# Editing a nanobody against fluoroacetyl-CoA thioesterase

The target is a bacterial fluoroacetyl-CoA thioesterase.

Target sequence: MVDFARYIPPDASAETQRRVSKAMSVNPPRRPGGEVLSTPALVLVMERTCVRACQRYLPPGFTTVGYHLDVRHLAPLRMGEVVRVRARLEALEGNKLTFQVEAFGPNGQKIGEGIHRRAIIPIKG

Starting nanobody, numbered sequentially like the target: QVQLVESGGGLVQAGGSLRLSCAASGRTFSILGMGWFRQAQGKEREFVATIRWILDRTYYTNSVKGRFTISRDDATNTVYLQMNSLKPEDTAIYYCAARVRYSSRGFKSPDFYDYWGQGTQVTVSS

The predicted pose of the binder on its target:
């Protein structure tokens, strides 16, 4: 097995920012101006941020696939507001990666947090 | 670049309680987890408890499970160890530790903690 720890730096991390779009939003009460970031959209930004934290370090011919999420959606974020997501690698066990991930809104309010796990796999034709 | 300061140690009778504190300062945004280790006279430093910085997942060594509780206060970057039903065999120097790097092995080894406090003595008399 490839020793992936030789490639991935000890502080592997990433941040992303996204303005909450209508496509990322839900408005179940159907109130004017009631659009808020959906949980699935939050989770997608979190997952993409984890990929960003490790993808560029992988040796040639490898990628990752996600297989576990444990996420808390702690506060709403309105359409038009910016979500900032930070992912930090916490464990690398064989080919398995575990990330701590956090999401923040305006004024640094935490809107979500969780753990995401990915497996490193070969890119085989 | 992370500094850890322990407090709360002392002398207590068997069956008593103590609460240890560990205040973190410096680059605390980099912390992935914090824990407690202890070292009794003439023995190796051993794992006691750890807490993950996200979701507050906790782990304990078997001999303290049910008696000790690790917790954190995010606002103050402080980790606590509430020690109840203390026994003479809990007598040791207790060290706070923090990790800022990923682990390729479990969180119970001291080798995977990057920063350490100076230690605080806990003495449990019979």
């Amino acid at each position: 097995m490839v020793d992936f720890a030789r490639y991935i730096p000890p502080d592997a991390s990433a941040e992303t920012q996204r303005r909450v779009s209508k496509a990322m939003s839900v408005n179940p009460p159907r109130r004017p101006g009631g659009e808020v970031l959906s949980t699935p959209a939050l989770v997608l930004v979190m997952e993409r941020t984890c990929v960003r934290a490790c993808q560029r370090y992988l040796p040639p011919g490898f990628t990752t696939v996600g297989y576990h999420l444990d996420v808390r959606h702690l506060a709403p974020l309105r359409m038009g507001e910016v979500v900032r997501v930070r992912a930090r690698l916490e464990a690398l066990e064989g080919n398995k990666l575990t990330f701590q991930v956090e999401a923040f809104g305006p004024n640094g309010q935490k809107i979500g947090e969780g753990i995401h796990r990915r497996a490193i796999i070969p890119i085989k034709g | 670049q992370v500094q850890l300061v322990e407090s709360g140690g002392g002398l207590v009778q068997a069956g008593g309680s103590l609460r240890l504190s560990c205040a973190a300062s410096g680059r605390t945004f980099s912390i992935l987890g914090m824990g407690w280790f202890r070292q009794a006279q003439g023995k190796e430093r051993e794992f006691v408890a750890t807490i993950r910085w996200i979701l507050d997942r906790t782990y304990y060594t078997n001999s303290v499970k049910g008696r000790f509780t690790i917790s954190r206060d995010d606002a103050t970057n402080t980790v606590y160890l509430q020690m109840n039903s203390l026994k003479p065999e809990d007598t040791a120097i207790y060290y706070c530790a923090a990790r800022v790097r990923y682990s390729s092995r479990g969180f119970k080894s001291p080798d995977f903690y990057d920063y350490w406090g100076q230690g605080t003595q806990v003495t449990v008399s019979s």

All structures and binding outcomes here are computer predictions, not measurements.

## Variant 1: F29D

Does F29D compromise predicted binding?

Result: No, it strengthens it. In the binder's CDR1 loop, F29 makes a backbone hydrogen bond to target R88. D29 keeps that bond and adds one to target R86. An acidic residue plausibly suits this pair of positively charged arginines better than a phenyl ring does. F29D is carried into the template, the best design so far.

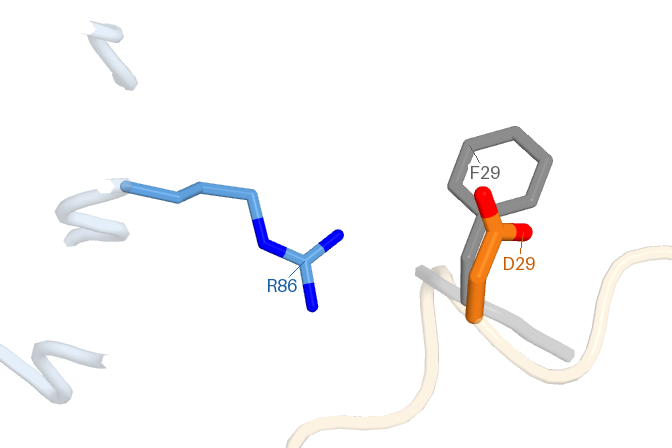
F29D beside target R86, with the old side chain gray, the new one orange and the target blue. These views use one predicted model apiece and draw its polar contacts as dashes; some don't hold up in repeat predictions, and the text doesn't count them.

## Variant 2: W53L+R101Q

Is W53L+R101Q a predicted improvement over the template?

Result: No, it is a large step backward, and both edits are dropped. In the template, binder W53 in CDR2 grazes target Q100, and binder R101 in CDR3 rests against target P10. The variant cannot be placed reliably on the target. Lost packing or an altered loop shape could be responsible, but neither edit can be singled out.

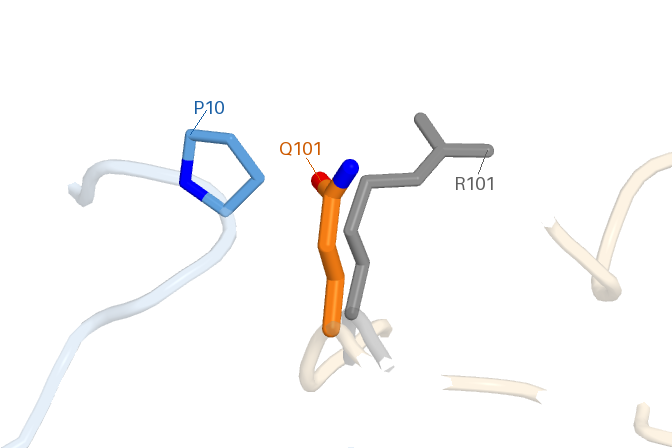
R101Q near target P10, with the variant overlaid on the template's pose.

## Variant 3: Y102N

How does Y102N change predicted affinity?

Result: It probably lowers it sharply, so Y102 stays. This CDR3 tyrosine lies against target loop residues I8, P9 and P10 and strand residues L89 to L92. It also hydrogen bonds to the backbone of target I8 and pairs backbone to backbone with target P10. The variant has no dependable pose, perhaps because asparagine is too small to bridge loop and strand.

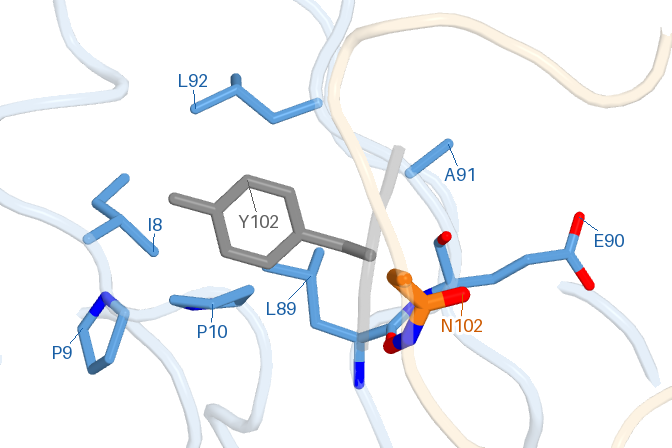
Y102N among target I8 to P10 and L89 to L92.

## Variant 4: I54Y

Is I54Y expected to keep, gain or lose binding?

Result: It is likely to lose a great deal, and the template stands. Binder I54 in CDR2 nestles against target strand residues Q100, E102 and E113 to I115. With tyrosine, no convincing complex emerges, which suggests that the site cannot accommodate a large ring.

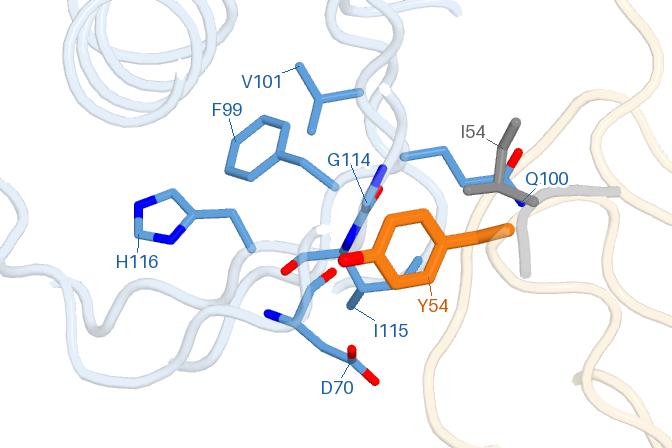
I54Y overlaid on the template's pose, near target D70, F99 to V101 and G114 to H116.

## Variant 5: L32I+R57L

Does L32I+R57L weaken modelled binding?

Result: Yes, severely, and neither edit is kept. Binder L32 in CDR1 sits against target R88, E90 and Q100, with a backbone hydrogen bond to the last. Binder R57 in CDR2 forms a salt bridge with target D70. The variant's placement is uncertain. Isoleucine branches closer to the backbone, and leucine cannot form the salt bridge, so either edit could matter.

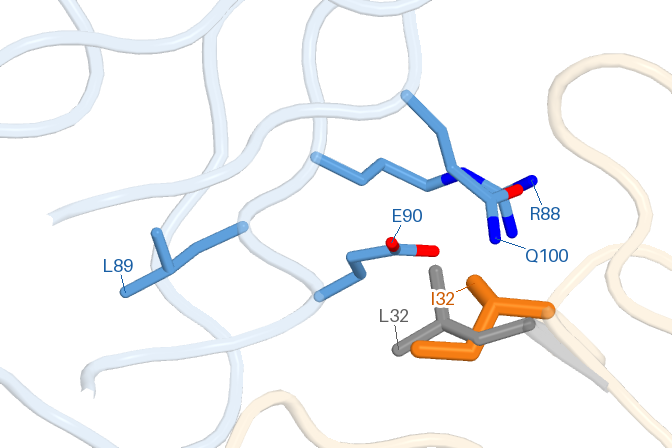
L32I overlaid on the template's pose, near target R88 to E90 and Q100.

## Variant 6: Y102F

Is Y102F predicted to bind better than the template?

Result: No, far worse, so tyrosine remains. Phenylalanine keeps the ring and lacks only the hydroxyl, yet the binder no longer settles reliably on the target. The hydroxyl's likely bond to the backbone of target I8 therefore appears important, and a ring alone seems insufficient.

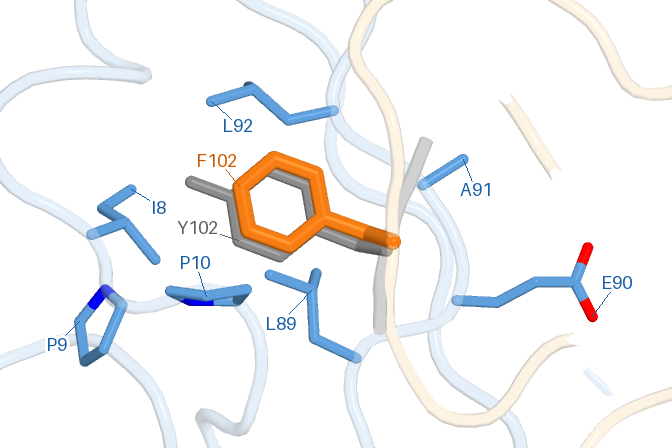
Y102F among target I8 to P10 and L89 to L92.

## Variant 7: L32V+Y102Q

What does L32V+Y102Q do to computed affinity?

Result: It probably lowers it greatly, and the template is unchanged. Valine shortens the binder side chain that meets target R88, E90 and Q100, while glutamine removes the ring lying between the target's loop and strand. No trustworthy pose results, and this variant alone cannot separate the two effects.

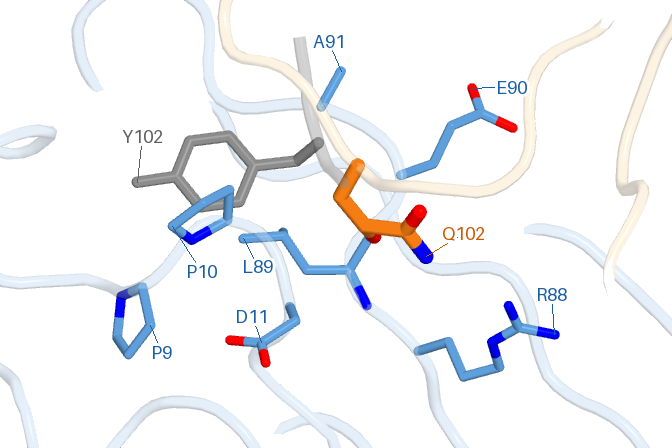
Y102Q beside target P9 to D11 and R88 to A91.

## Variant 8: Y102Q

Should Y102Q alone be expected to keep, gain or lose binding?

Result: A large loss is likely, and the edit is discarded. The complex is poorly defined even with binder L32 intact, so Y102Q is damaging without L32V. Glutamine can form hydrogen bonds, but presumably cannot replace the broad ring against target P9, P10 and L89 to L92.

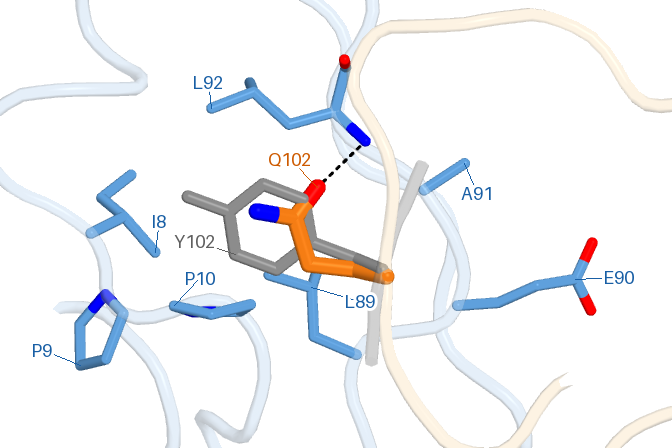
Y102Q among target I8 to P10 and L89 to L92.

## Variant 9: D56G+S104E

Is predicted binding compromised by D56G+S104E?

Result: No, it is strengthened, and both edits join F29D in the template. Binder position 56 in CDR2 has no lasting target contact before or after. In CDR3, S104 only brushes target A5, L92 and E93, whereas E104 rests against A5 in a target helix, despite lying near the like charge of target D3. Binder R99 also regains the salt bridge to target E90 that it has in the starting design.

The longer glutamate may improve packing, or glycine may let CDR2 relax. Since the edits come together, neither can take the credit.

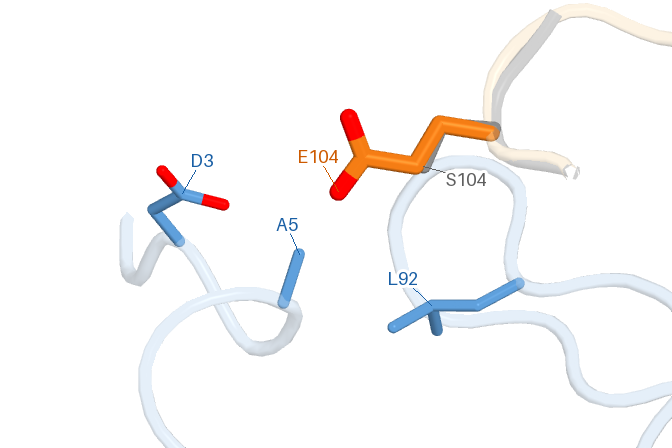
S104E beside target D3, A5 and L92.

## Variant 10: L55N+Y102F

Does L55N+Y102F improve on the template's predicted binding?

Result: No, it is a major setback and is not adopted. Binder L55 in CDR2 lies across target D70, R72 and E113 to I115, and asparagine would offer them less nonpolar surface. The variant has no reliable placement, but Y102F alone already has that effect, so the cost of L55N is unknown.

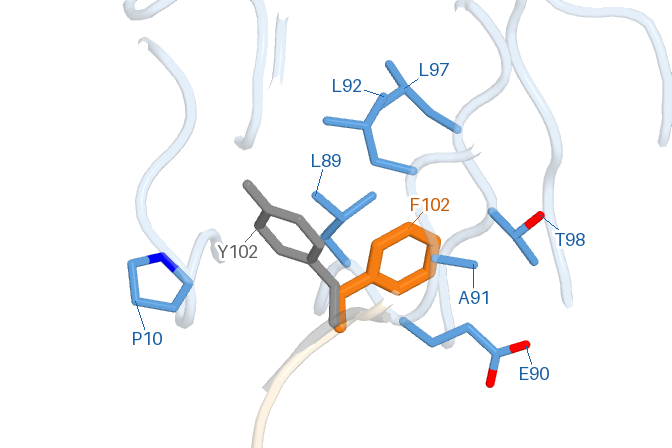
Y102F overlaid on the template's pose, near target P10, L89 to L92, L97 and T98.

## Variant 11: L32Y

How does modelled affinity respond to L32Y?

Result: It probably falls steeply, so L32 stays. The binder's leucine fits against target R88, E90 and Q100, likely along their nonpolar stems. Tyrosine yields no credible pose, and its rigid ring may be the wrong shape for that surface.

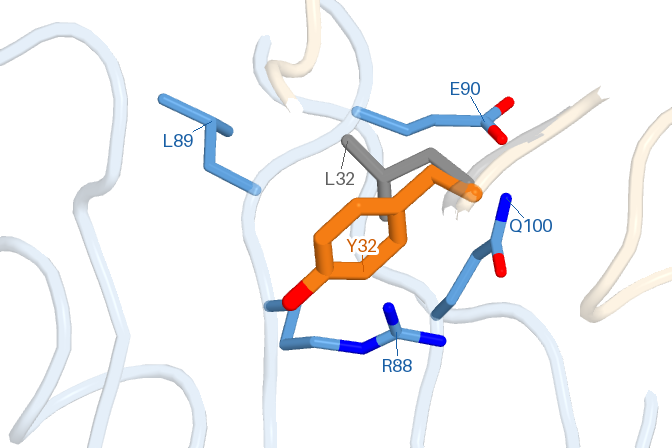
L32Y overlaid on the template's pose, near target R88 to E90 and Q100.

## Variant 12: Y102P

Is Y102P predicted to keep, gain or lose binding?

Result: It is likely to lose heavily, and the template holds. The variant finds no settled position on the target. Proline lacks tyrosine's aromatic ring and hydroxyl, and it also constrains the backbone and removes its amide hydrogen, which could disrupt the pairing with target P10.

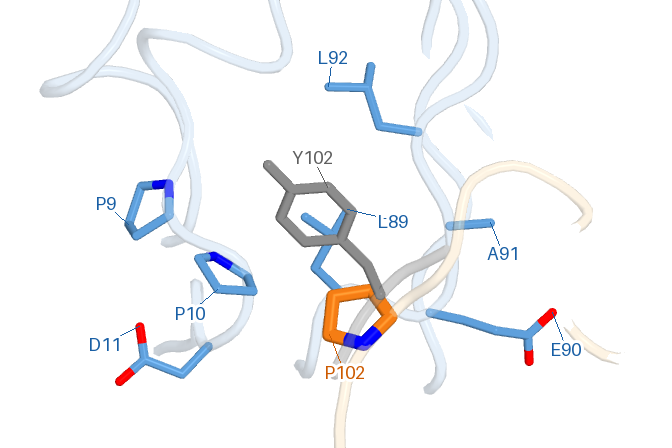
Y102P beside target P9 to D11 and L89 to L92.

## Variant 13: L32K

Does L32K harm predicted binding?

Result: Yes, badly, and leucine is retained. Lysine might in principle pair with target E90, but it also brings positive charge toward target R88, and no dependable complex forms. Together with L32Y, this suggests that the site prefers a nonpolar side chain of leucine's size.

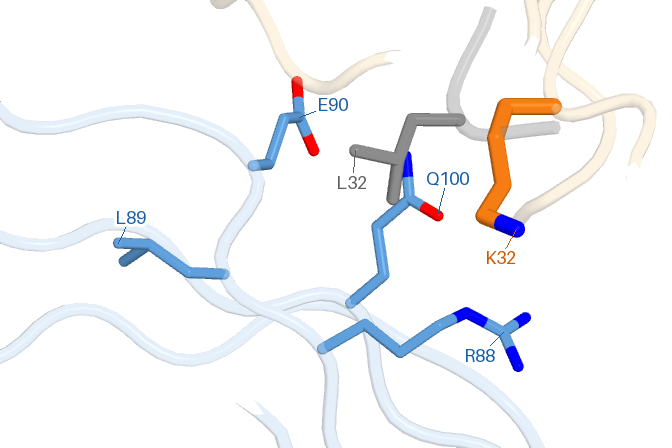
L32K beside target R88 to E90 and Q100.

## Variant 14: I54V+R105T

Is I54V+R105T expected to bind better than the template?

Result: No, it is a step backward, and both edits are left behind. Binder V54 meets the same target residues as I54. In CDR3, R105 lightly touches target E93, while T105 makes no consistent contact.

Elsewhere, binder D29 loses its backbone bond to target R86, binder L32 its packing against target E90, and binder Y102 its bond to the backbone of target I8. These scattered losses suggest a shift in how the binder sits, though the contacts do not show which edit causes it.

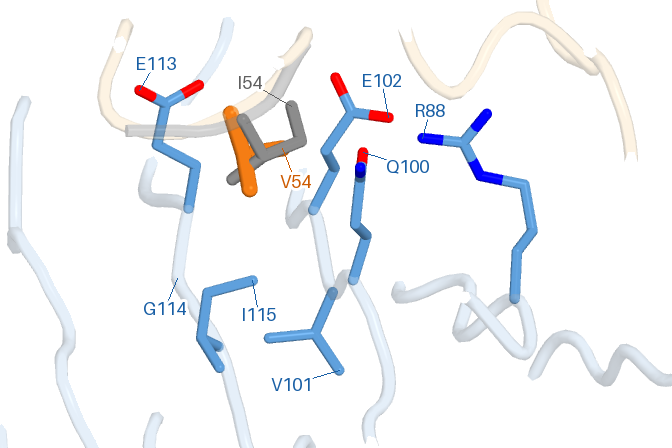
I54V with target R88, Q100 to E102 and E113 to I115.

## Variant 15: L55I+R99L

How does L55I+R99L alter predicted affinity?

Result: It probably reduces it drastically, so the template stays. L55I changes the branching of the binder side chain that meets target D70, R72 and E113 to I115. R99L, in CDR3, removes the charge that pairs with target E90. Either could explain why the variant cannot be positioned with confidence.

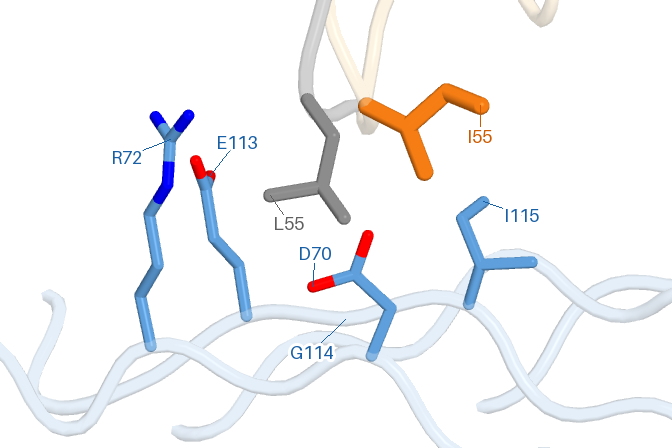
L55I overlaid on the template's pose, near target D70, R72 and E113 to I115.

## Variant 16: L32N+R52L

Is L32N+R52L expected to keep, gain or lose binding?

Result: A large loss is likely, and neither edit is carried forward. Binder R52 in CDR2 leans on target E90 and I115 and forms a salt bridge with E90, although it lies near the like charge of target R117. Leucine removes that possible repulsion along with the bridge, while L32N makes a nonpolar contact polar. No reliable pose emerges, and each edit's share is unresolved.

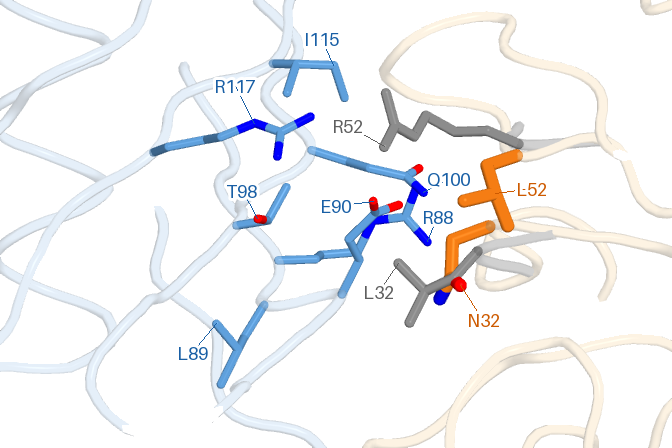
L32N+R52L overlaid on the template's pose, near target R88 to E90, T98, Q100, I115 and R117.

## Which design comes out best?

Variant 9 does, carrying F29D+D56G+S104E. It is predicted to bind better than the starting nanobody, with moderate confidence in its interface.

Final sequence: QVQLVESGGGLVQAGGSLRLSCAASGRTDSILGMGWFRQAQGKEREFVATIRWILGRTYYTNSVKGRFTISRDDATNTVYLQMNSLKPEDTAIYYCAARVRYSERGFKSPDFYDYWGQGTQVTVSS

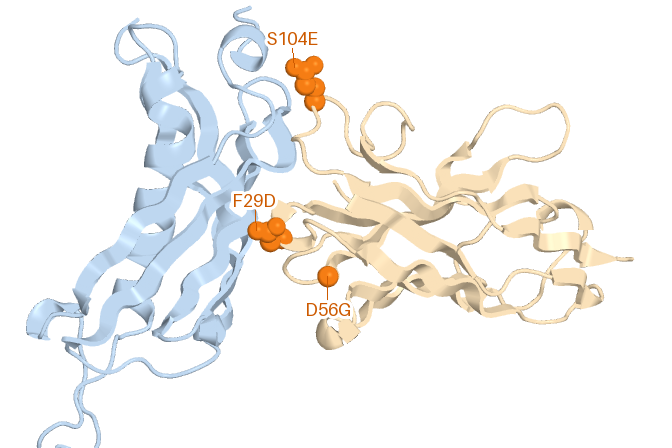
The final complex, with the target pale blue, the binder pale orange and the side chains that differ from the start as orange spheres.

## What does this target want from a binder?

The predictions favor tyrosine at binder position 102, where ring and hydroxyl together appear to link the target's I8 to P10 loop with its L89 to L92 strand. Binder S103 adds backbone pairing with target E90 and L92.

Across the target's strands, they favor medium-sized aliphatic side chains: binder L32, I54 and L55, although L55 is never edited alone. They also favor binder D29 near target R86 and R88. Keeping binder R52 and R99 beside target E90, and combining binder G56 with E104, is supported only by paired edits.

The predictions argue against replacing binder Y102, even with phenylalanine, against tyrosine at 32 or 54, and against lysine at 32. Even conservative swaps at 32, 54 and 55 deserve caution, since they appear only in paired variants with weaker predicted binding.